An aspartate on a helix marks the binding site of the DUF4440 domain-containing protein from Adineta steineri. Other acidic residues surround it, beside strands carrying aromatic and aliphatic side chains.

Target sequence: MTLPLTPSELSAALSSSFEEDKDLLGTHPNPLQMTDEQAKAIVEAGNRYYLRLHWGRQFDEQLMNCFSKHVHVYENGFPGGPSIGREPLGRAIKDDYLDGKLYMTNLKVHEVIRTGQYLLEWSTWEENDGEKGYYSIVWIYEDGLWRRKWEIFT

The binder is a nanobody, with binding loops CDR1, CDR2 and CDR3.

Starting sequence: QVQLVETGGGLVQAGGSLRLSCAASGNISEINRMGWFRQAPGKQRELVAAISRGGFIRYADSVKGRFTISRDNTKGSVYLQMNSLKPEDTAVYYCAARELGPIYAAYQYWGRGTQVTVSS

Predicted complex (target, then binder):
Amino acid sequence: MTLPLTPSELSAALSSSFEEDKDLLGTHPNPLQMTDEQAKAIVEAGNRYYLRLHWGRQFDEQLMNCFSKHVHVYENGFPGGPSIGREPLGRAIKDDYLDGKLYMTNLKVHEVIRTGQYLLEWSTWEENDGEKGYYSIVWIYEDGLWRRKWEIFT
Amino acid sequence: QVQLVETGGGLVQAGGSLRLSCAASGNISEINRMGWFRQAPGKQRELVAAISRGGFIRYADSVKGRFTISRDNTKGSVYLQMNSLKPEDTAVYYCAARELGPIYAAYQYWGRGTQVTVSS
Repeated sequence: MTLPLTPSELSAALSSSFEEDKDLLGTHPNPLQMTDEQAKAIVEAGNRYYLRLHWGRQFDEQLMNCFSKHVHVYENGFPGGPSIGREPLGRAIKDDYLDGKLYMTNLKVHEVIRTGQYLLEWSTWEENDGEKGYYSIVWIYEDGLWRRKWEIFT
Repeated sequence: QVQLVETGGGLVQAGGSLRLSCAASGNISEINRMGWFRQAPGKQRELVAAISRGGFIRYADSVKGRFTISRDNTKGSVYLQMNSLKPEDTAVYYCAARELGPIYAAYQYWGRGTQVTVSS
């Protein structure tokens, strides 16, 4: 197995700038007034923006800008009930990624569906330890940005 | 659904050892990470150790060198060997599992917990 690219190498390989991706996330707040191609471009830009913050271990900015303030965290079975919001998500992200040894290497969007006020993403994820799989995410326009509200497991 | 059952907790004197076991059942083919968390009274839950399906391991700084996590992928079991135990290790220990990737790192499935008490 060849060694995976480092976070710095992965960030340098992206063709768009951090600011370009963030700007695109602020566009087209109404899914009824965008095309399918625009919806996919928004989600792809959001995934690049997320990954740059992830690779830079900028977890506080990632939590504030990439996730709804009411993001749902699925923790059924834990005493005290399920967690909701950015704070429990931030702890979970740092548990896995703070030391930089484990990191995502790719998020590939397969399809984005516009439905009501939401964008629904179906995609593949990959990590540097060789794990990969599918995921679905519900996106919502909140505080001037498209943000993740729910992740749907498949 | 996934069900997790912890065993191996108990009372032990400082400097002693315990081995925790966690058995997973149900739809375990989807699980890509398992780990141990602990919560002492009045404190937030904290990661102790985690292991991916591919064997990638993480430890909290407070337990590194004393605790060892391992996993049997064929049984869906995860273990925590705890050596050189200190009173500060006293907590309820929870087995946790996660099936989903990179956007939400939260552990989705949790055991009921097993008490570990380390006396001085």

Numbering runs sequentially along each chain, making that aspartate target D96. All structures and binding outcomes here are computed rather than measured.

## Positions 53, 58 and 102

What happens when the binder takes R to I at position 53, R to T at 58 and P to R at 102?

Predicted affinity is lower. In the starting CDR2, R53 forms a salt bridge with target E131 and R58 with target D96, while P102 in CDR3 rests against target W125. The mutant cannot be placed reliably, so lost charge pairing is only a possible cause.

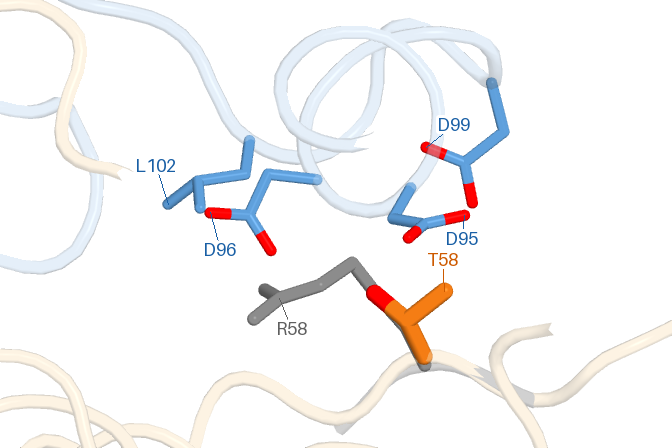
R to T at position 58, overlaid on the earlier pose near target D96 and D99, with the old side chain gray, the new one orange and target residues blue. In every panel, a dashed line is a polar contact in that particular model; the discussion ignores those that don't recur across predictions.

## Positions 33, 103 and 109

How does a mutant fare with R to F at position 33, I to V at 103 and Y to F at 109?

It scores far below the start, and its placement is uncertain. Binder R33, in CDR1, normally pairs with target D96 and E127, which phenylalanine cannot do. In CDR3, I103 contacts target Y135 and I137, while Y109 only grazes target N76. No single swap can be blamed.

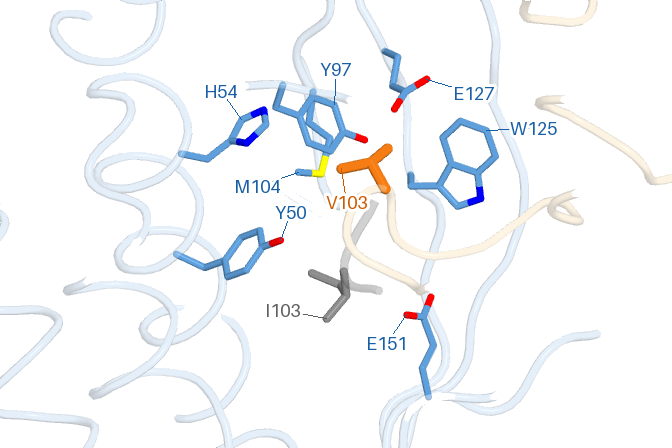
I to V at position 103, overlaid on the earlier pose near target Y50, M104 and W125.

## Positions 53, 98 and 100

What follows from R to I at position 53, R to S at 98 and L to S at 100?

Predicted binding is reduced, and no dependable structure emerges. Binder L100 hardly reaches target F153, so the likelier cost is losing the salt bridges from binder R53 and R98 to target E131 and D96, respectively.

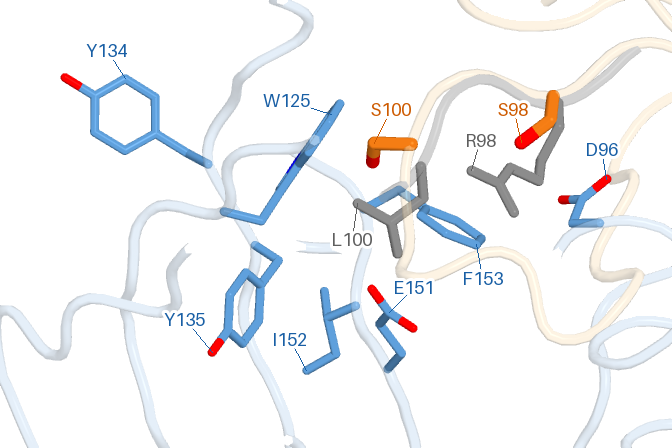
L to S at position 100 and R to S at 98, overlaid on the earlier pose near target D96 and F153.

## Position 104

Can the binder take Y to K at position 104?

This swap is predicted to be very damaging. The CDR3 tyrosine nestles among target F67, V71, L89 and W150. The mutant has no trustworthy pose, but a flexible, charged lysine probably suits these nonpolar neighbours much less than a ring does.

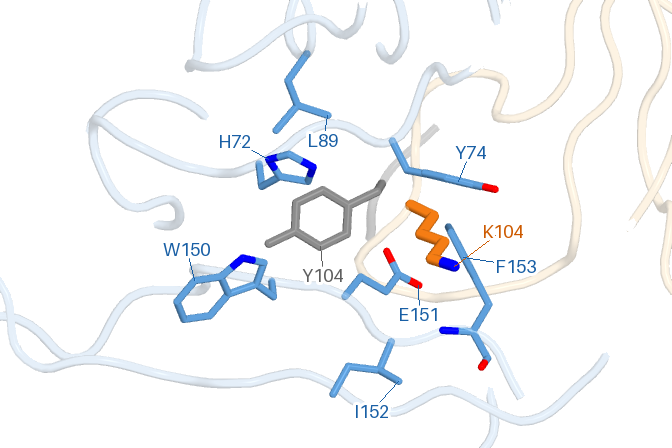
Y to K at position 104, overlaid on the earlier pose near target L89, W150 and E151.

## Positions 58, 103 and 108

What about R to T at position 58, I to P at 103 and Q to A at 108?

The modelled interaction gets weaker, and the geometry is unresolved. Threonine cannot keep the salt bridge to target D96, proline constrains a backbone that hydrogen-bonds to target Y50, and alanine offers less surface to target Y74 and F153. Any of these could contribute.

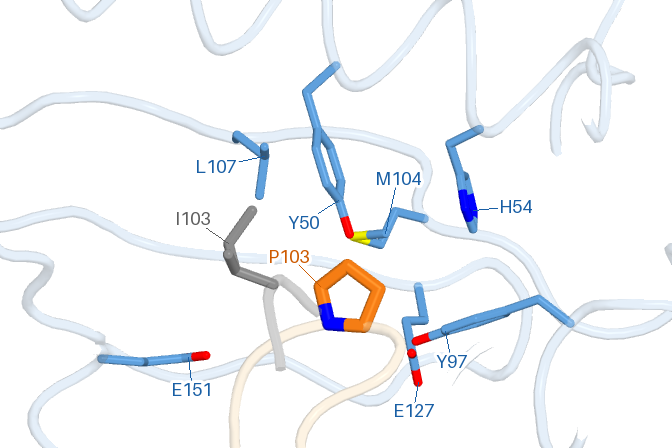
I to P at position 103, overlaid on the earlier pose near target Y50 and M104.

## Position 108

Does Q to L at position 108 make a difference?

Predicted binding is essentially unchanged, and the start remains the best design so far. Leucine keeps this CDR3 position against target Y74, but loses contact with target F153 and a backbone hydrogen bond to target N76. Glutamine therefore seems dispensable.

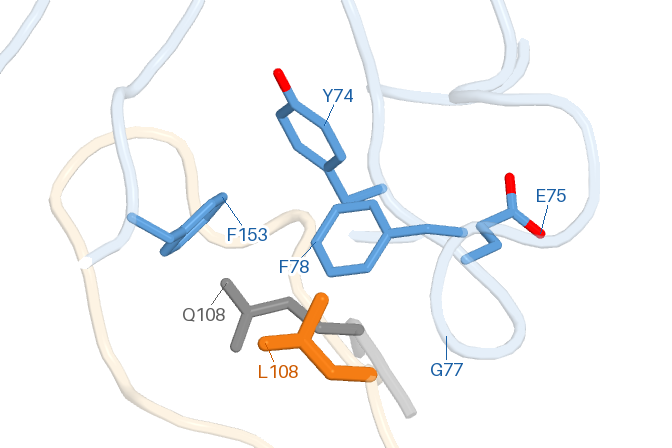
Q to L at position 108, near target Y74, F78 and F153.

## Position 33

What does R to E at position 33 do?

Predicted affinity is far lower. The swap reverses the charge facing target D96 and E127. Although the mutant cannot be positioned with confidence, attraction plausibly turns into repulsion.

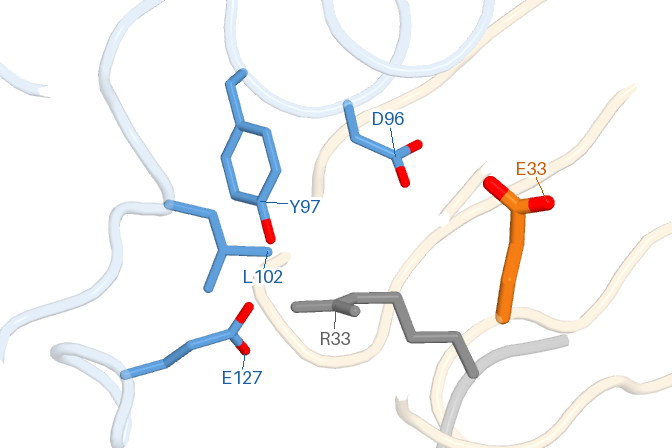
R to E at position 33, near target D96 and E127.

## Position 101

How does the binder respond to G to V at position 101?

Predicted binding is improved, and this mutant becomes the best design so far. The CDR3 glycine only brushes target W125 and E151, whereas valine lies against target F153. Nearby, binder P102 gains target Y74 and E151, and binder I103 reaches target M104, though some packing on target D96 and E151 is lost elsewhere. Added nonpolar surface and a resettled loop may both help.

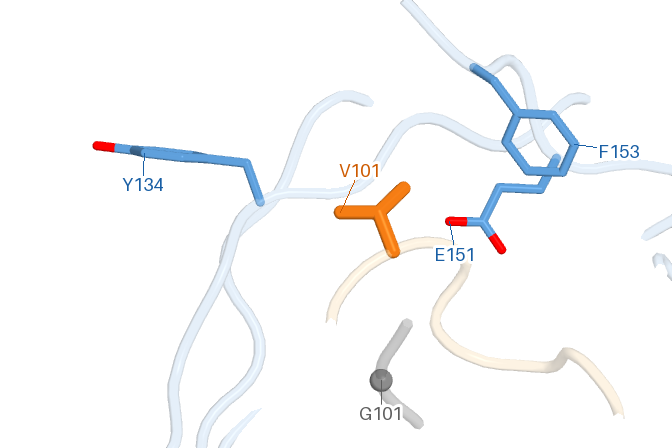
G to V at position 101, with the old binder overlaid on the new pose near target E151 and F153.

## Position 56

With binder V101 carried forward, what comes of F to H at position 56?

The swap is predicted to be tolerated, with no clear gain, and is not kept. The smaller, more polar CDR2 ring still meets target K101 and L102 but leaves target D129. New hydrogen bonds elsewhere may offset losses such as the salt bridge from binder R58 to target D99.

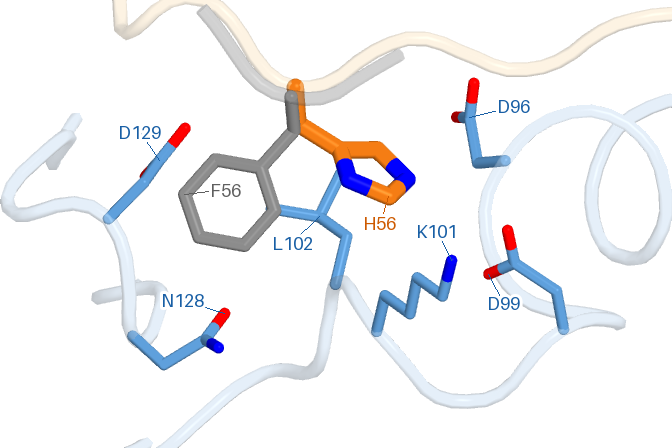
F to H at position 56, near target K101, L102 and D129.

## Position 103

What is the effect of I to E at position 103?

The modelled interaction gets much weaker, with no reliable arrangement of the chains. In the best design so far, isoleucine sits against target M104, W125 and Y135, its backbone hydrogen-bonded to target E151. Glutamate would probably bury a charge among nonpolar groups, close to another acid.

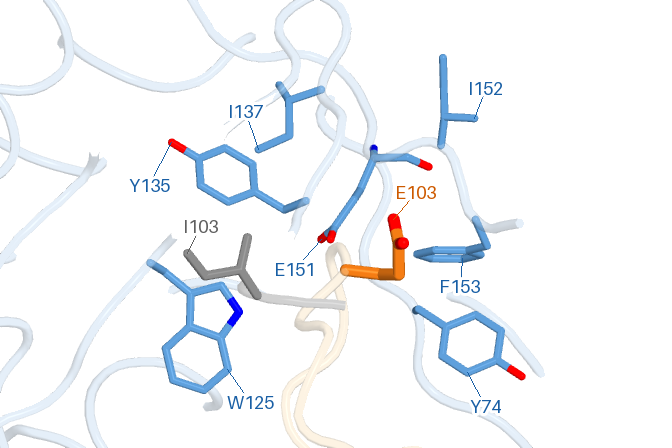
I to E at position 103, overlaid on the earlier pose near target W125, Y135 and E151.

## Positions 53, 56 and 107

Where does a mutant land with R to T at position 53, F to Y at 56 and Y to L at 107?

It scores far below the best design so far. Threonine gives up the salt bridge to target E131, and tyrosine adds a hydroxyl beside target K101, L102 and D129. Binder Y107 only skims target D95, D96 and their neighbours beforehand. Without a credible mutant structure, these contacts do not explain so large a drop.

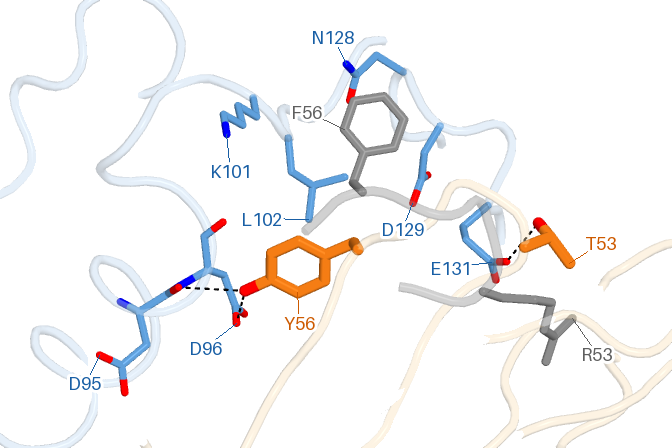
F to Y at position 56 and R to T at 53, near target K101, D129 and E131.

## Positions 33, 98 and 103

What results from R to G at position 33, R to K at 98 and I to H at 103?

Predicted binding is sharply reduced, and the pose is uncertain. Glycine removes the charge paired with target D96 and E127, while histidine brings a polar ring to target M104, W125 and Y135. Either seems a likelier cause than lysine, which preserves the charge facing target D96.

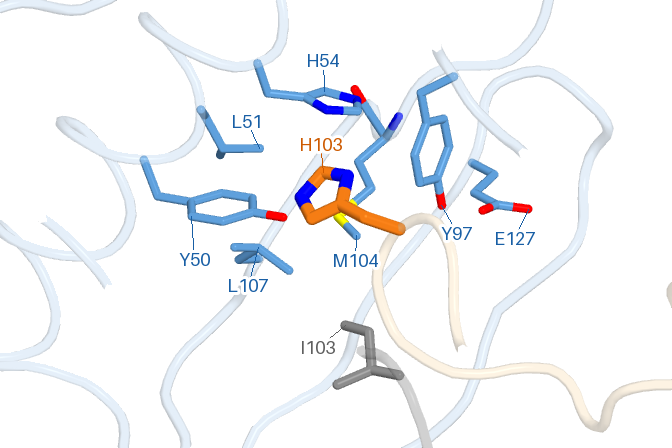
I to H at position 103, overlaid on the earlier pose near target Y50 and M104.

## Positions 54, 98 and 102

How do G to H at position 54, R to K at 98 and P to A at 102 fare together?

Predicted affinity is far higher, and all three swaps are carried forward. In CDR2, histidine hydrogen-bonds to target E131, which glycine scarcely reaches. In CDR3, lysine keeps the salt bridge to target D96, and alanine stays against target F153 while releasing target Y74 and E151. Binder R58 also gains a salt bridge to target D96 and a hydrogen bond to its backbone, though binder R45 loses target E75. Better pairing with the acidic patch may explain the gain, but no swap is tested alone.

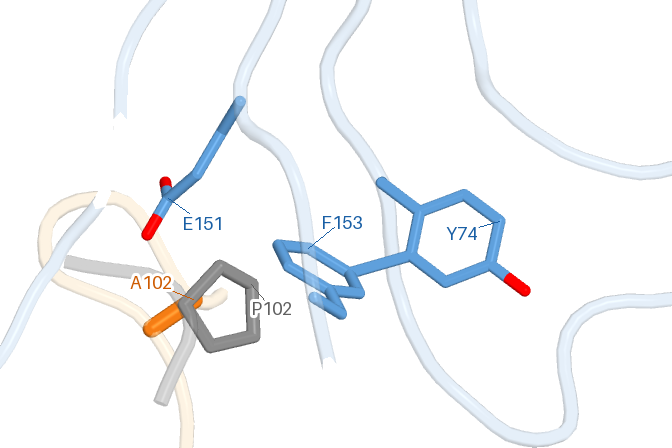
P to A at position 102, near target Y74, E151 and F153.

## Positions 33, 56 and 106

What if this design takes R to D at position 33, F to L at 56 and A to P at 106?

The combination is predicted to be very damaging. Salt bridges from binder R33 to target D96, E127 and D129 give way to a like charge beside target D96, the probable cause. Leucine contacts target K101 and L102 instead of D129, and proline spreads from target E75 onto V73, Y74 and A92, apparently without compensating.

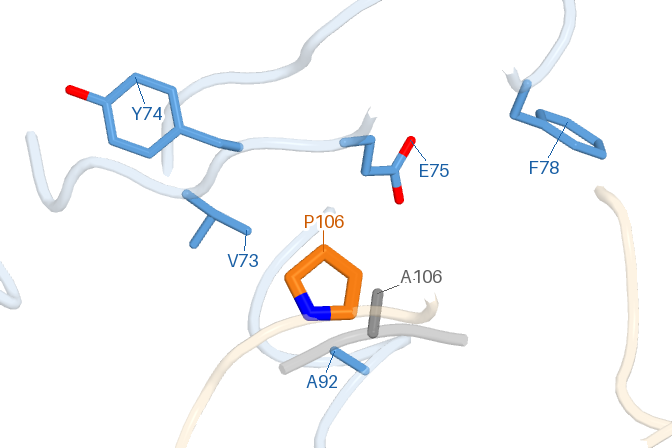
A to P at position 106, near target V73, Y74, E75 and A92.

## Positions 53, 58 and 103

What happens with R to L at position 53, R to K at 58 and I to V at 103?

The mutant scores far below the best design so far and has no convincing placement. Binder R53 is by now only marginally in contact with target E131, but binder R58 pairs with target D96 and D99. Lysine may not reproduce arginine's reach and hydrogen bonding, and valine may underfill the space by target M104, W125 and Y135. Their separate effects are unknown.

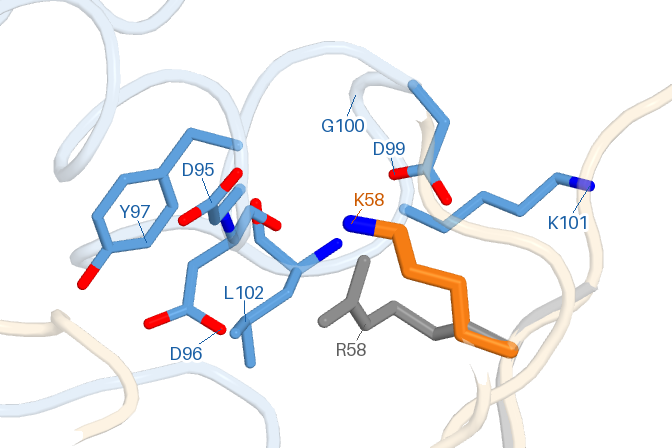
R to K at position 58, overlaid on the earlier pose near target D96, D99 and K101.

## What the target wants

The best design overall carries G to H at position 54, R to K at 98, G to V at 101 and P to A at 102. Its predicted affinity is far higher than the start's, and its interface is modelled with moderate confidence.

Final sequence: QVQLVETGGGLVQAGGSLRLSCAASGNISEINRMGWFRQAPGKQRELVAAISRHGFIRYADSVKGRFTISRDNTKGSVYLQMNSLKPEDTAVYYCAAKELVAIYAAYQYWGRGTQVTVSS

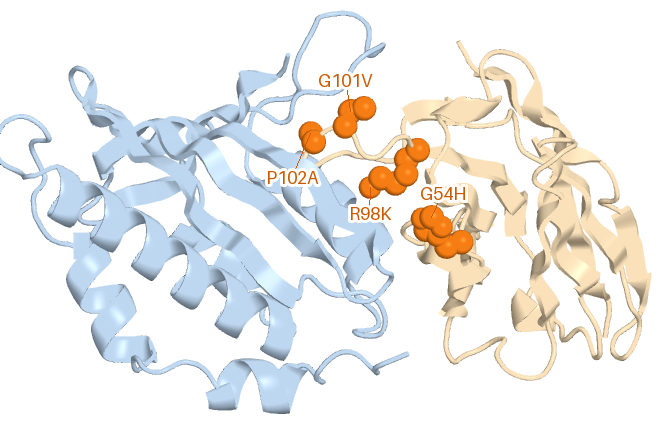
The final complex, with the target pale blue, the binder pale orange and side chains that differ from the start as orange spheres.

The predictions favor positive charge around target D96: arginine at binder positions 33 and 58, and lysine or arginine at 98. Only position 33 is probed by a lone swap, so the evidence is strongest there. Binder Y107 adds a hydrogen bond to target D96, and binder H54 one to target E131.

They also favor nonpolar packing from CDR3, with valine at binder position 101, isoleucine at 103 against target M104, W125 and Y135, and tyrosine at 104 against target F67 and L89. Alanine fits at binder position 102, while 56 tolerates histidine and 108 leucine. The clearest things to avoid, by these predictions, are an acid at binder position 33, glutamate at 103 and lysine at 104.